User: The target is the alkaline proteinase inhibitor from Photorhabdus laumondii subsp. laumondii.

Target sequence: SSLVLPHASELKGVWQLSDKHQQCDVLLTDHPLPEGSIWSLNGDNDCLAYMFGEVPAGWRPTPDGLTITDEQGSGLAFFAHEPDGWFARFADGRELMIKPNKTSKKNE

Starting antibody Fv, numbered sequentially along each chain: VH: QVQLVESGGGVVRPGRSLRLSCAASGFKLSSHSMNWVRQAPGKGLEWVAYIQKKSSTKYYRDSVKGRFTISRDDSKNTLYLQMNSLRTEDTAVYYCARFRPLVRKRFNSPEDEDVWGLGTTVTVSS VL: DIVMTQSPLSLSVTPGEPASISCRSSQSLLHRNGNNFLDWYLQKPGHSPQLLIYLASNRASGVPDRFSGSGSGTEYTLKISRVEAEDVGVYYCMQRFPFPFTFGQGTKLEIK

Structure prediction before any mutation:
């Protein structure tokens, strides 16, 4: 098969989440949560609530992407991996992008 | 007792630099997004800069972008505003502020209340 | 940038009488979570600003119940049901997210 489901350890780290107006840093961890094979995340709650309409609790790898979730593991946004970034597109026309943060910690 | 104390204001000529400090006590600065807000004499409030908790993400009002830098040192529990290429229109009282979070993950908490310093005065005059 | 416009800019009120301050935004402040990202502040003479109302209608801790906020979208109102001498100062509305955060021009409230 050509489809790849990445492991959480391959995607963990600091990511930049953005829309056309601003960005939020989010830390995707590989620390599991009890619900639904999801892992914890950290970030600025106000910024994340602006992006998603609520404060996300977790994330998981998905085929060809990653998904940001609520506490129960329900998807709030699916980011599809494309050549120039990871994009989530919503029915109302909004688009979010997420990409790995190129910090000194990340580059070492 | 949660407190913010600004320092580093003064009188300088246009084109010079100042660094403002904001010492936080009673809470960990790293756990909160922080802001600088200024108020010119006799004028209203004007937001200046924001730094996101636990990250290097920063935002600025357009008129200071490229001249001012917000930063923090979590080990000293101190927020900074480096102000370069100062102009007369930068004359103001500068407040550091922790804004109440608009939303929380599960609960509103009294520990997340608004906190403002008393301000430090910056005067830029020739 | 979202422009916040307050009305009136100055208000003189007899103690015990009501007061009302309007704030209009150039774009909707109603976000997907159903909240209006609009705060009200009071700056008393010689003091730092203090939060009165957050998310358009919620009183901050310690704020008397004579203060109330309402509105949605682009139109917001702060009401004081019975003005007291300690309410003197300048009132600001502020929008948050997206950046930049912006304040209204301020409304100066004085006692007649």
């Amino acid at each position: 098969s050509s489809l790849v489901l990445p492991h959480a350890s391959e995607l963990k780290g600091v990511w930049q989440l953005s829309d056309k107006h601003q960005q939020c840093d989010v830390l995707l961890t590989d620390h599991p949560l009890p619900e639904g094979s999801i892992w914890s995340l950290n970030g600025d709650n106000d910024c994340l609530a602006y992006m998603f309409g609520e404060v996300p609790a977790g994330w998981r790898p998905t085929p060809d992407g990653l998904t940001i979730t609520d506490e129960q593991g329900s998807g709030l946004a699916f980011f599809a991996h494309e050549p120039d970034g990871w994009f989530a597109r919503f029915a109302d026309g909004r688009e979010l992008m997420i990409k790995p943060n190129k910090t000194s910690k990340k580059n070492e | 007792q949660v407190q913010l104390v600004e320092s580093g204001g003064g009188v300088v000529r246009p084109g010079r630099s100042l660094r403002l400090s904001c010492a936080a006590s009673g809470f960990k600065l790293s756990s909160h997004s922080m802001n600088w807000v200024r108020q010119a004499p006799g004028k209203g409030l004007e937001w200046v800069a924001y730094i996101q908790k636990k990250s290097s993400t920063k935002y600025y009002r357009d008129s200071v972008k490229g001249r001012f830098t917000i930063s923090r040192d979590d080990s000293k529990n101190t927020l900074y505003l480096q102000m370069n290429s100062l102009r007369t229109e930068d004359t103001a009282v500068y407040y550091c502020a922790r804004f109440r979070p608009l939303v929380r993950k599960r609960f509103n908490s009294p520990e997340d209340e608004d906190v403002w310093g008393l301000g430090t005065t910056v005067t830029v005059s020739s | 940038d979202i422009v916040m416009t307050q009305s009136p800019l100055s208000l003189s009120v007899t103690p015990g009488e009501p007061a009302s301050i309007s704030c209009r935004s150039s774009q909707s402040l109603l976000h997907r979570n159903g909240n209006n990202f609009l705060d009200w502040y009071l700056q008393k003479p010689g003091h730092s600003p203090q939060l009165l109302i957050y998310l358009a209608s919620n009183r901050a801790s310690g704020v008397p119940d004579r203060f109330s906020g309402s509105g949605s979208g682009t139109e917001y109102t702060l009401k004081i049901s019975r003005v007291e001498a300690e309410d003197v100062g300048v009132y600001y509305c502020m929008q948050r997210f997206p950046f930049p955060f912006t304040f209204g021009q301020g409304t100066k409230l004085e006692i007649k």

Expert: Every structure here, and every verdict on whether binding rises, falls or holds, is computed rather than measured.

User: With H: and L: marking the antibody's heavy and light chains, and target residues unprefixed, what do H:Lys53Ser, L:His31Leu and L:Arg32Ser do together?

Expert: Predicted binding is unchanged, so the starting design remains the current lead. Originally, H:Lys53 hydrogen-bonds to the Gly43 backbone and rests against Asp44, L:His31 lies on Tyr50, and L:Arg32 bonds to the Met51 backbone near the similarly charged Arg94. The variant cannot be placed reliably on the target, so contacts do not explain the tie.

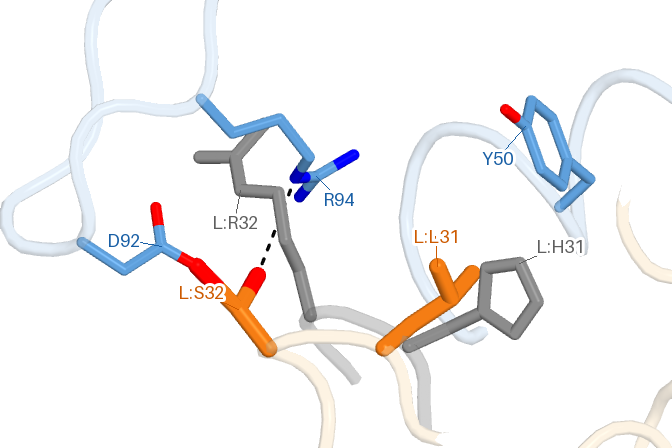
L:Arg32Ser and L:His31Leu near Tyr50, Asp92 and Arg94, with the old binder overlaid on the new pose, old side chains gray, new ones orange and target residues blue. Each close-up shows one of several predicted models, with close polar atoms joined by dashes; some don't hold up in repeat predictions, and the text doesn't count them.

User: What about H:Lys53Thr, H:Phe107Arg and L:Arg32His?

Expert: This variant outperforms the start in silico and becomes the current lead. L:His32 trades the arginine's Met51 bond for contact with Phe52 and Arg94, including a hydrogen bond to the latter. A mostly neutral ring plausibly suits that positive neighbor better than another arginine does. H:Thr53 keeps the Asp44 contact without the Gly43 bond, and neither residue at H:107 steadily touches the target. Elsewhere, Tyr50 gains a backbone bond from L:His31 and contact with L:Phe37, while H:Ser33 loses its bond to Asp44. No single mutation can take the credit.

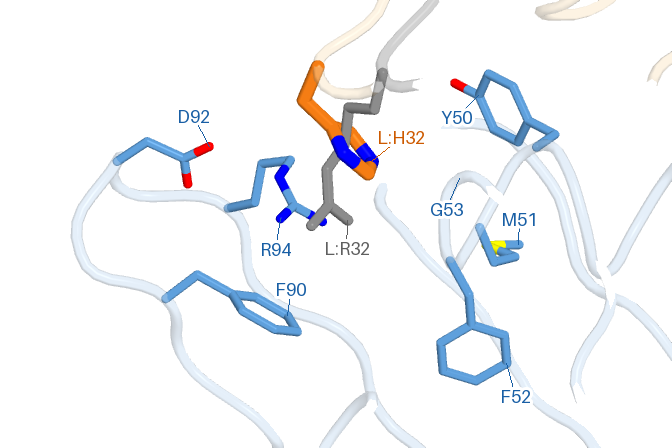
L:Arg32His among target residues including Met51, Phe52 and Arg94.

User: How does H:Val103Gly fare?

Expert: Predicted binding is reduced, and valine stays. H:Val103 sits against Ala49. Glycine removes that nonpolar side chain and may loosen the CDR-H3 loop, though the variant has no dependable pose to support either explanation.

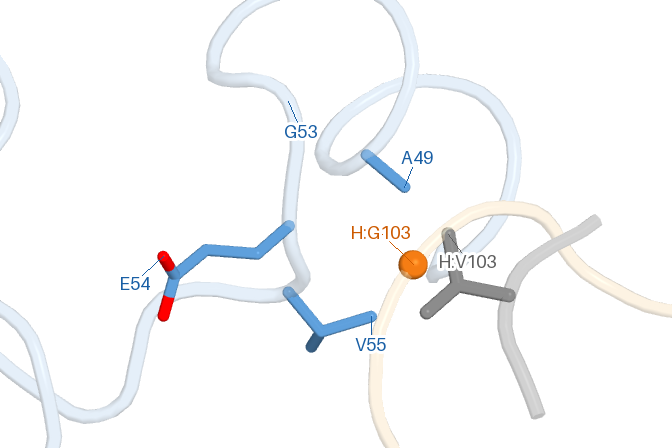
H:Val103Gly beside Ala49, Gly53, Glu54 and Val55.

User: And H:Ser55Phe?

Expert: It makes no appreciable difference to predicted binding and is not kept. Serine hydrogen-bonds to Asp25, whereas phenylalanine spreads across Val14, Asp25 and Val26. The added nonpolar contact may offset the loss of that bond and of the contact between L:Phe37 and Tyr50.

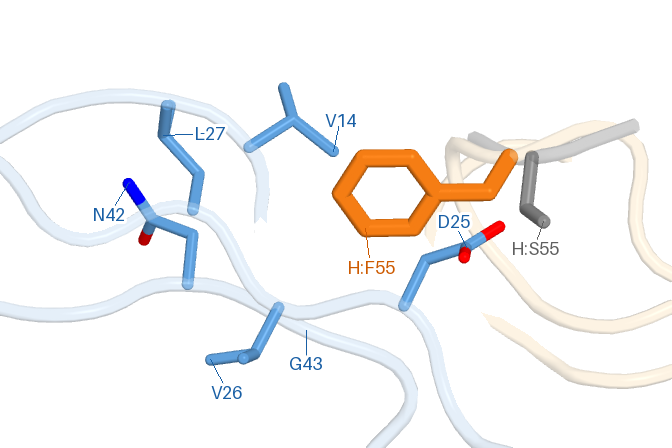
H:Ser55Phe with target residues including Val14, Asp25 and Val26.

User: What happens with H:Thr57Glu, L:Leu30Val and L:His31Leu?

Expert: The variant ties in silico, so the current lead stands. H:Glu57 exchanges threonine's hydrogen bond to Asp25 for one to Gln23, but brings its negative charge close to Asp25. L:Leu31 still lies on Tyr50, without histidine's backbone bond, and L:30 has no steady contact either way. Asp44 gains bonds from H:Ser33 and H:Thr53 and loses one from H:Tyr50, while H:Ser55 loses its bond to Asp25. These exchanges seem to cancel.

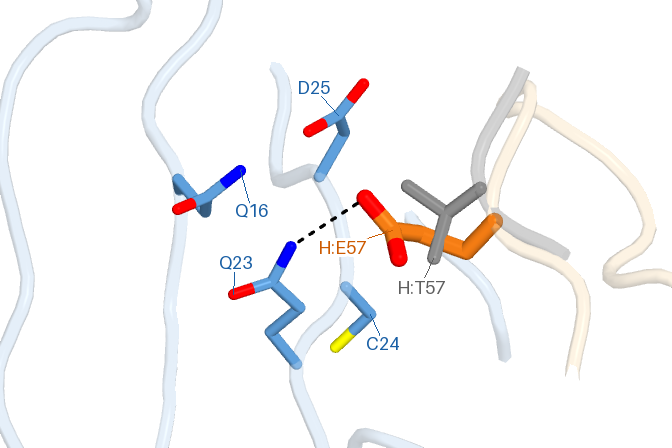
H:Thr57Glu near Gln16, Gln23, Cys24 and Asp25.

User: What does L:Phe97Leu do?

Expert: It underperforms in silico and is dropped. The phenylalanine in CDR-L3 contacts Gln22, Asp46, Cys47 and Tyr50, while leucine only grazes His21 and Tyr50. The pose shifts, and several heavy-chain hydrogen bonds rearrange. Since both residues are hydrophobic, the breadth and flatness of the ring probably matter here.

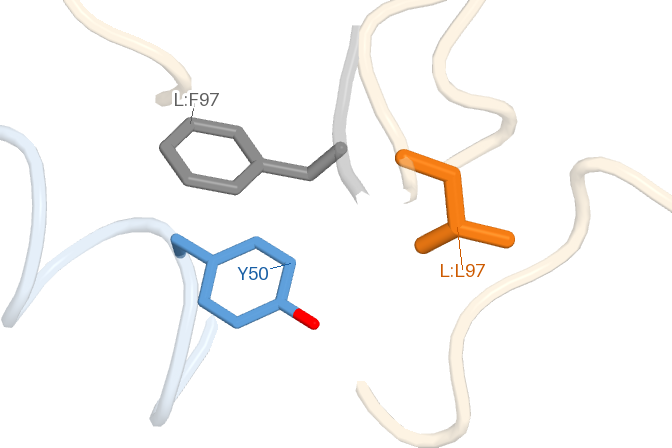
L:Phe97Leu beside Tyr50, with the old binder overlaid on the new pose.

User: How about L:His32Thr?

Expert: Predicted binding is slightly reduced, so histidine is retained. Threonine merely brushes Gly53, Asp92 and Arg94, giving up the Phe52 contact and the hydrogen bond to Arg94. Neighboring L:His31 also loses its bond to the Tyr50 backbone. The shorter side chain appears unable to span this patch.

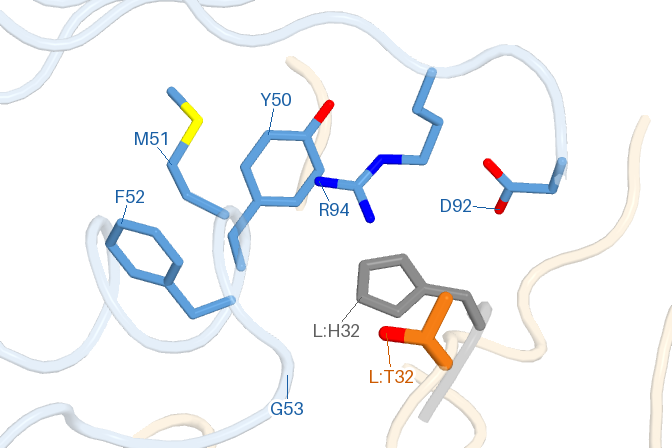
L:His32Thr with target residues including Phe52, Gly53, Asp92 and Arg94.

User: What comes of combining H:Gln52Arg, H:Thr53Lys and L:His31Leu?

Expert: Predicted binding is greatly reduced, and the current lead holds. In the lead, H:Gln52 bonds to the backbones of Gln23 and Asp25 and nestles against Asp44 and Cys47, H:Thr53 touches Asp44, and L:His31 engages Tyr50. The variant yields no trustworthy pose. Two long cationic side chains may fit poorly despite the acidic surface, but the blame cannot be assigned to one mutation.

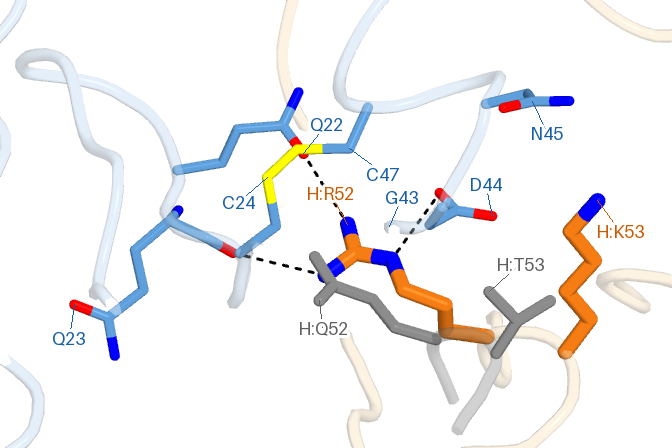
H:Gln52Arg and H:Thr53Lys near target residues including Gln23, Asp44 and Cys47.

User: And H:Thr57Glu, H:Pro101Ile and L:His31Leu?

Expert: Predicted binding is improved, and all three enter the current lead. Where H:Pro101 hardly reaches Asp46, isoleucine settles against Asn45. H:Glu57 again swaps the Asp25 bond for one to Gln23, and L:Leu31 keeps the Tyr50 contact without the backbone bond. Those two mutations give only a tie in the earlier variant with L:Leu30Val, which points to H:Pro101Ile as the likely contributor, though it is not tested alone. Its branched side chain may add useful surface, or removing proline may let the loop adjust.

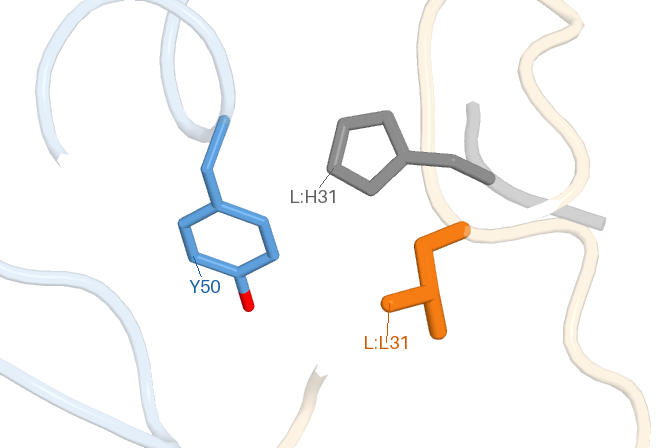
L:His31Leu beside Tyr50, with the old binder overlaid on the new pose.

User: What is the effect of H:Ser55Tyr, L:His32Asn and L:Asn33Leu?

Expert: Together they underperform in silico, and none is kept. H:Tyr55 adds Val14 to the existing Asp25 contact. L:Asn32 stays against Arg94 and bonds to the Tyr50 backbone. L:Leu33 replaces a Phe52 backbone bond and a Gly53 contact with packing against Phe52 and Phe90, and its own backbone bonds to Asp92. H:Lys105 also gains a salt bridge to Asp70. However, H:Gln52, H:Glu57 and H:Tyr59 lose their packing along Gln22 to Cys24, which may outweigh the gains.

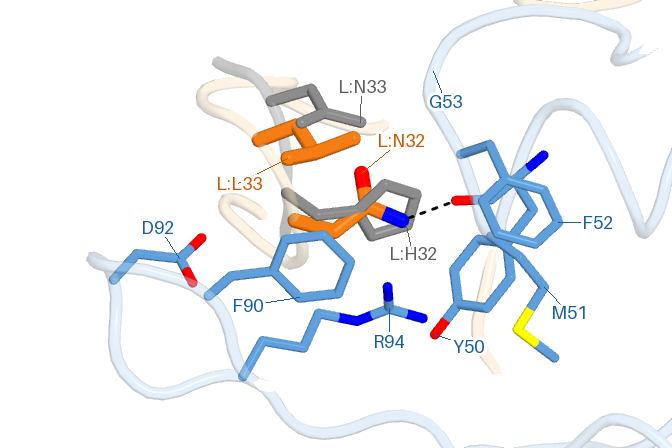
L:His32Asn and L:Asn33Leu among target residues including Tyr50, Phe52, Phe90 and Arg94.

User: How do H:Thr53Lys, L:His32Ser and L:Phe97Leu fare?

Expert: The variant underperforms by a wide margin in silico and is discarded. It alters three contact points: H:Thr53 on Asp44, L:His32 on Arg94, and L:Phe97 on Gln22, Asp46 and Tyr50. Its pose is too uncertain to show what replaces them. L:Phe97Leu is unfavorable by itself, so it probably accounts for part of the loss.

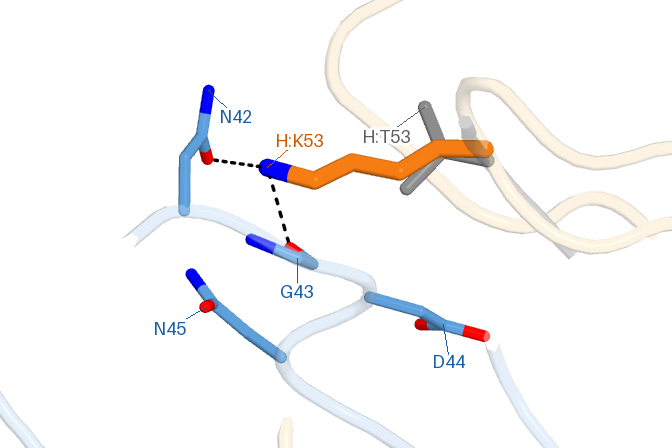
H:Thr53Lys beside Asn42, Gly43, Asp44 and Asn45.

User: What about H:Ser31Asp?

Expert: Predicted binding is slightly improved, making this the current lead. Neither serine nor aspartate makes steady contact with the target from this CDR-H1 position, so the contacts leave the small gain unexplained.

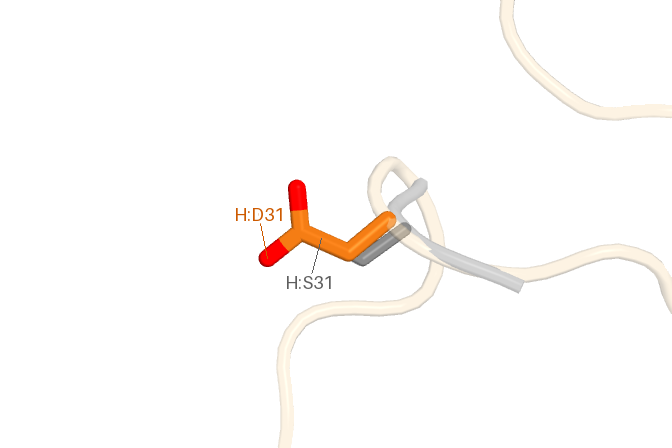
H:Ser31Asp, with no target residue close enough to be drawn.

User: What does the reversion H:Glu57Thr do?

Expert: It narrowly outperforms the current lead in silico and is carried forward. Glutamate's hydrogen bond to Gln23 disappears, and threonine only skims Gln23 and Cys24, while L:His32 gains a bond to the Tyr50 backbone. Removing a negative charge near Asp25 might help. The result also suggests that glutamate is a passenger in the variant that introduces H:Ile101.

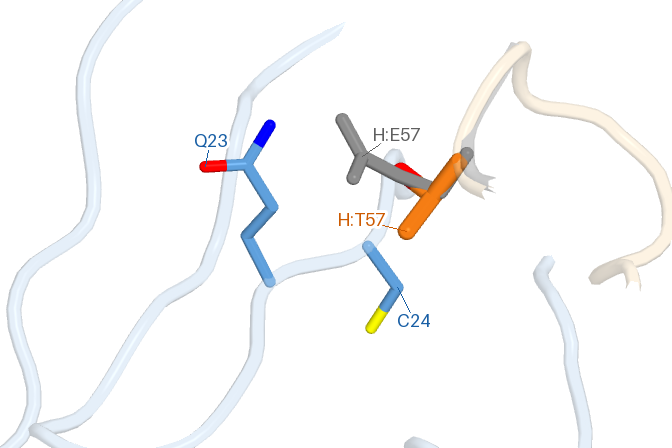
H:Glu57Thr next to Gln23 and Cys24.

User: And L:His32Ser on its own?

Expert: Predicted binding is reduced, so histidine stays. Serine bonds to the backbones of Tyr50 and Met51, but lacks histidine's contact with Phe52 and its hold on Arg94. Farther away, H:Tyr59 loses its bond to Gln23 and L:Phe99 leaves Gln22. New interactions, including a salt bridge from H:Lys105 to Glu54, apparently do not compensate.

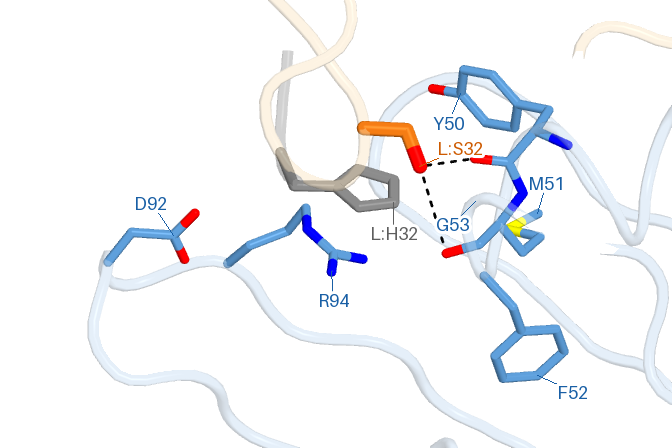
L:His32Ser with target residues including Tyr50, Met51, Phe52 and Arg94.

User: How does H:Thr57Ser compare?

Expert: Predicted binding is essentially unchanged, and threonine is kept. Serine turns a marginal contact into a hydrogen bond with the Gln23 backbone. H:Ser33 and H:Lys54 gain bonds to Asp44 and Asn42 respectively, while L:His32 loses its bond to Tyr50. Either small hydroxyl residue seems acceptable, and extra modelled bonds need not mean a better design.

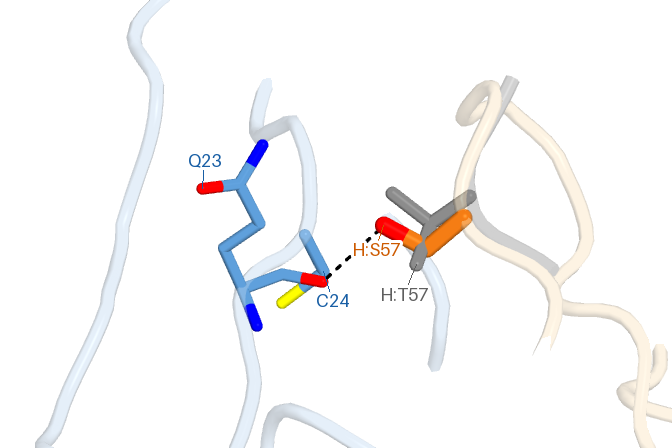
H:Thr57Ser next to Gln23 and Cys24.

User: What happens with H:Ser33Asn, L:Asn35His and L:Pro98Asn?

Expert: Predicted binding is sharply reduced, and none of the three is kept. In the current lead, H:Ser33 only grazes Asp44 and Asp46, L:Asn35 just reaches Gly53, and L:Pro98 rests against His21. Losing proline might unsettle the CDR-L3 loop that presents L:Phe97, but the variant cannot be positioned with confidence, and the effects of its mutations cannot be separated.

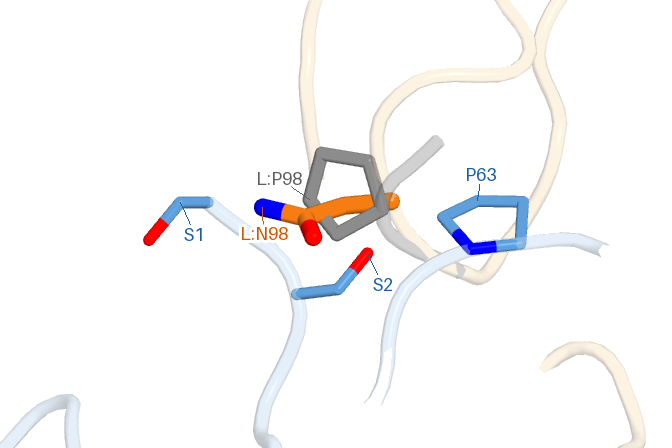
L:Pro98Asn near Ser1, Ser2 and Pro63, with the old binder overlaid on the new pose.

User: Which design is best overall?

Expert: The current lead, which far outperforms the start in silico. It carries H:Ser31Asp, H:Lys53Thr, H:Pro101Ile, H:Phe107Arg, L:His31Leu and L:Arg32His, and its interface is predicted with moderate confidence.

Final sequence: VH: QVQLVESGGGVVRPGRSLRLSCAASGFKLSDHSMNWVRQAPGKGLEWVAYIQTKSSTKYYRDSVKGRFTISRDDSKNTLYLQMNSLRTEDTAVYYCARFRILVRKRRNSPEDEDVWGLGTTVTVSS VL: DIVMTQSPLSLSVTPGEPASISCRSSQSLLLHNGNNFLDWYLQKPGHSPQLLIYLASNRASGVPDRFSGSGSGTEYTLKISRVEAEDVGVYYCMQRFPFPFTFGQGTKLEIK

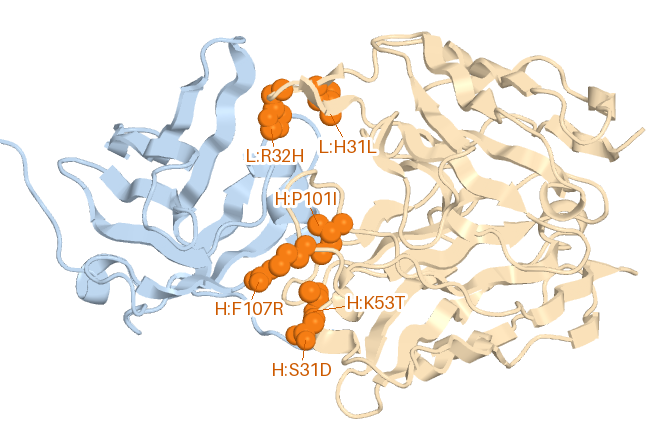
The whole final complex, with the target pale blue, the binder pale orange and side chains that differ from the start as orange spheres.

User: What does this target want from a binder?

Expert: On the light chain, the predictions favor two rings: L:Phe97 against Gln22 and Tyr50, and L:His32 against Phe52 and Arg94. L:Leu31 and L:Phe37 add nonpolar contact with Tyr50, and L:Arg96 forms a salt bridge with Asp46.

On the heavy chain, they favor branched hydrophobic residues in CDR-H3, with H:Val103 on Ala49 and probably H:Ile101 on Asn45 and Asp46. Neutral polar H:Gln52 and H:Thr53 appear to suit the surface around Asp44, although that evidence comes from combined mutations. H:55 accepts serine or phenylalanine, and H:57 mildly prefers a small hydroxyl residue to glutamate.

The predictions argue against shrinking L:His32 to serine or threonine, replacing L:Phe97 with leucine, or stripping H:Val103 to glycine. More tentatively, they disfavor long positive side chains at H:52 and H:53, and an arginine at L:32 facing Arg94.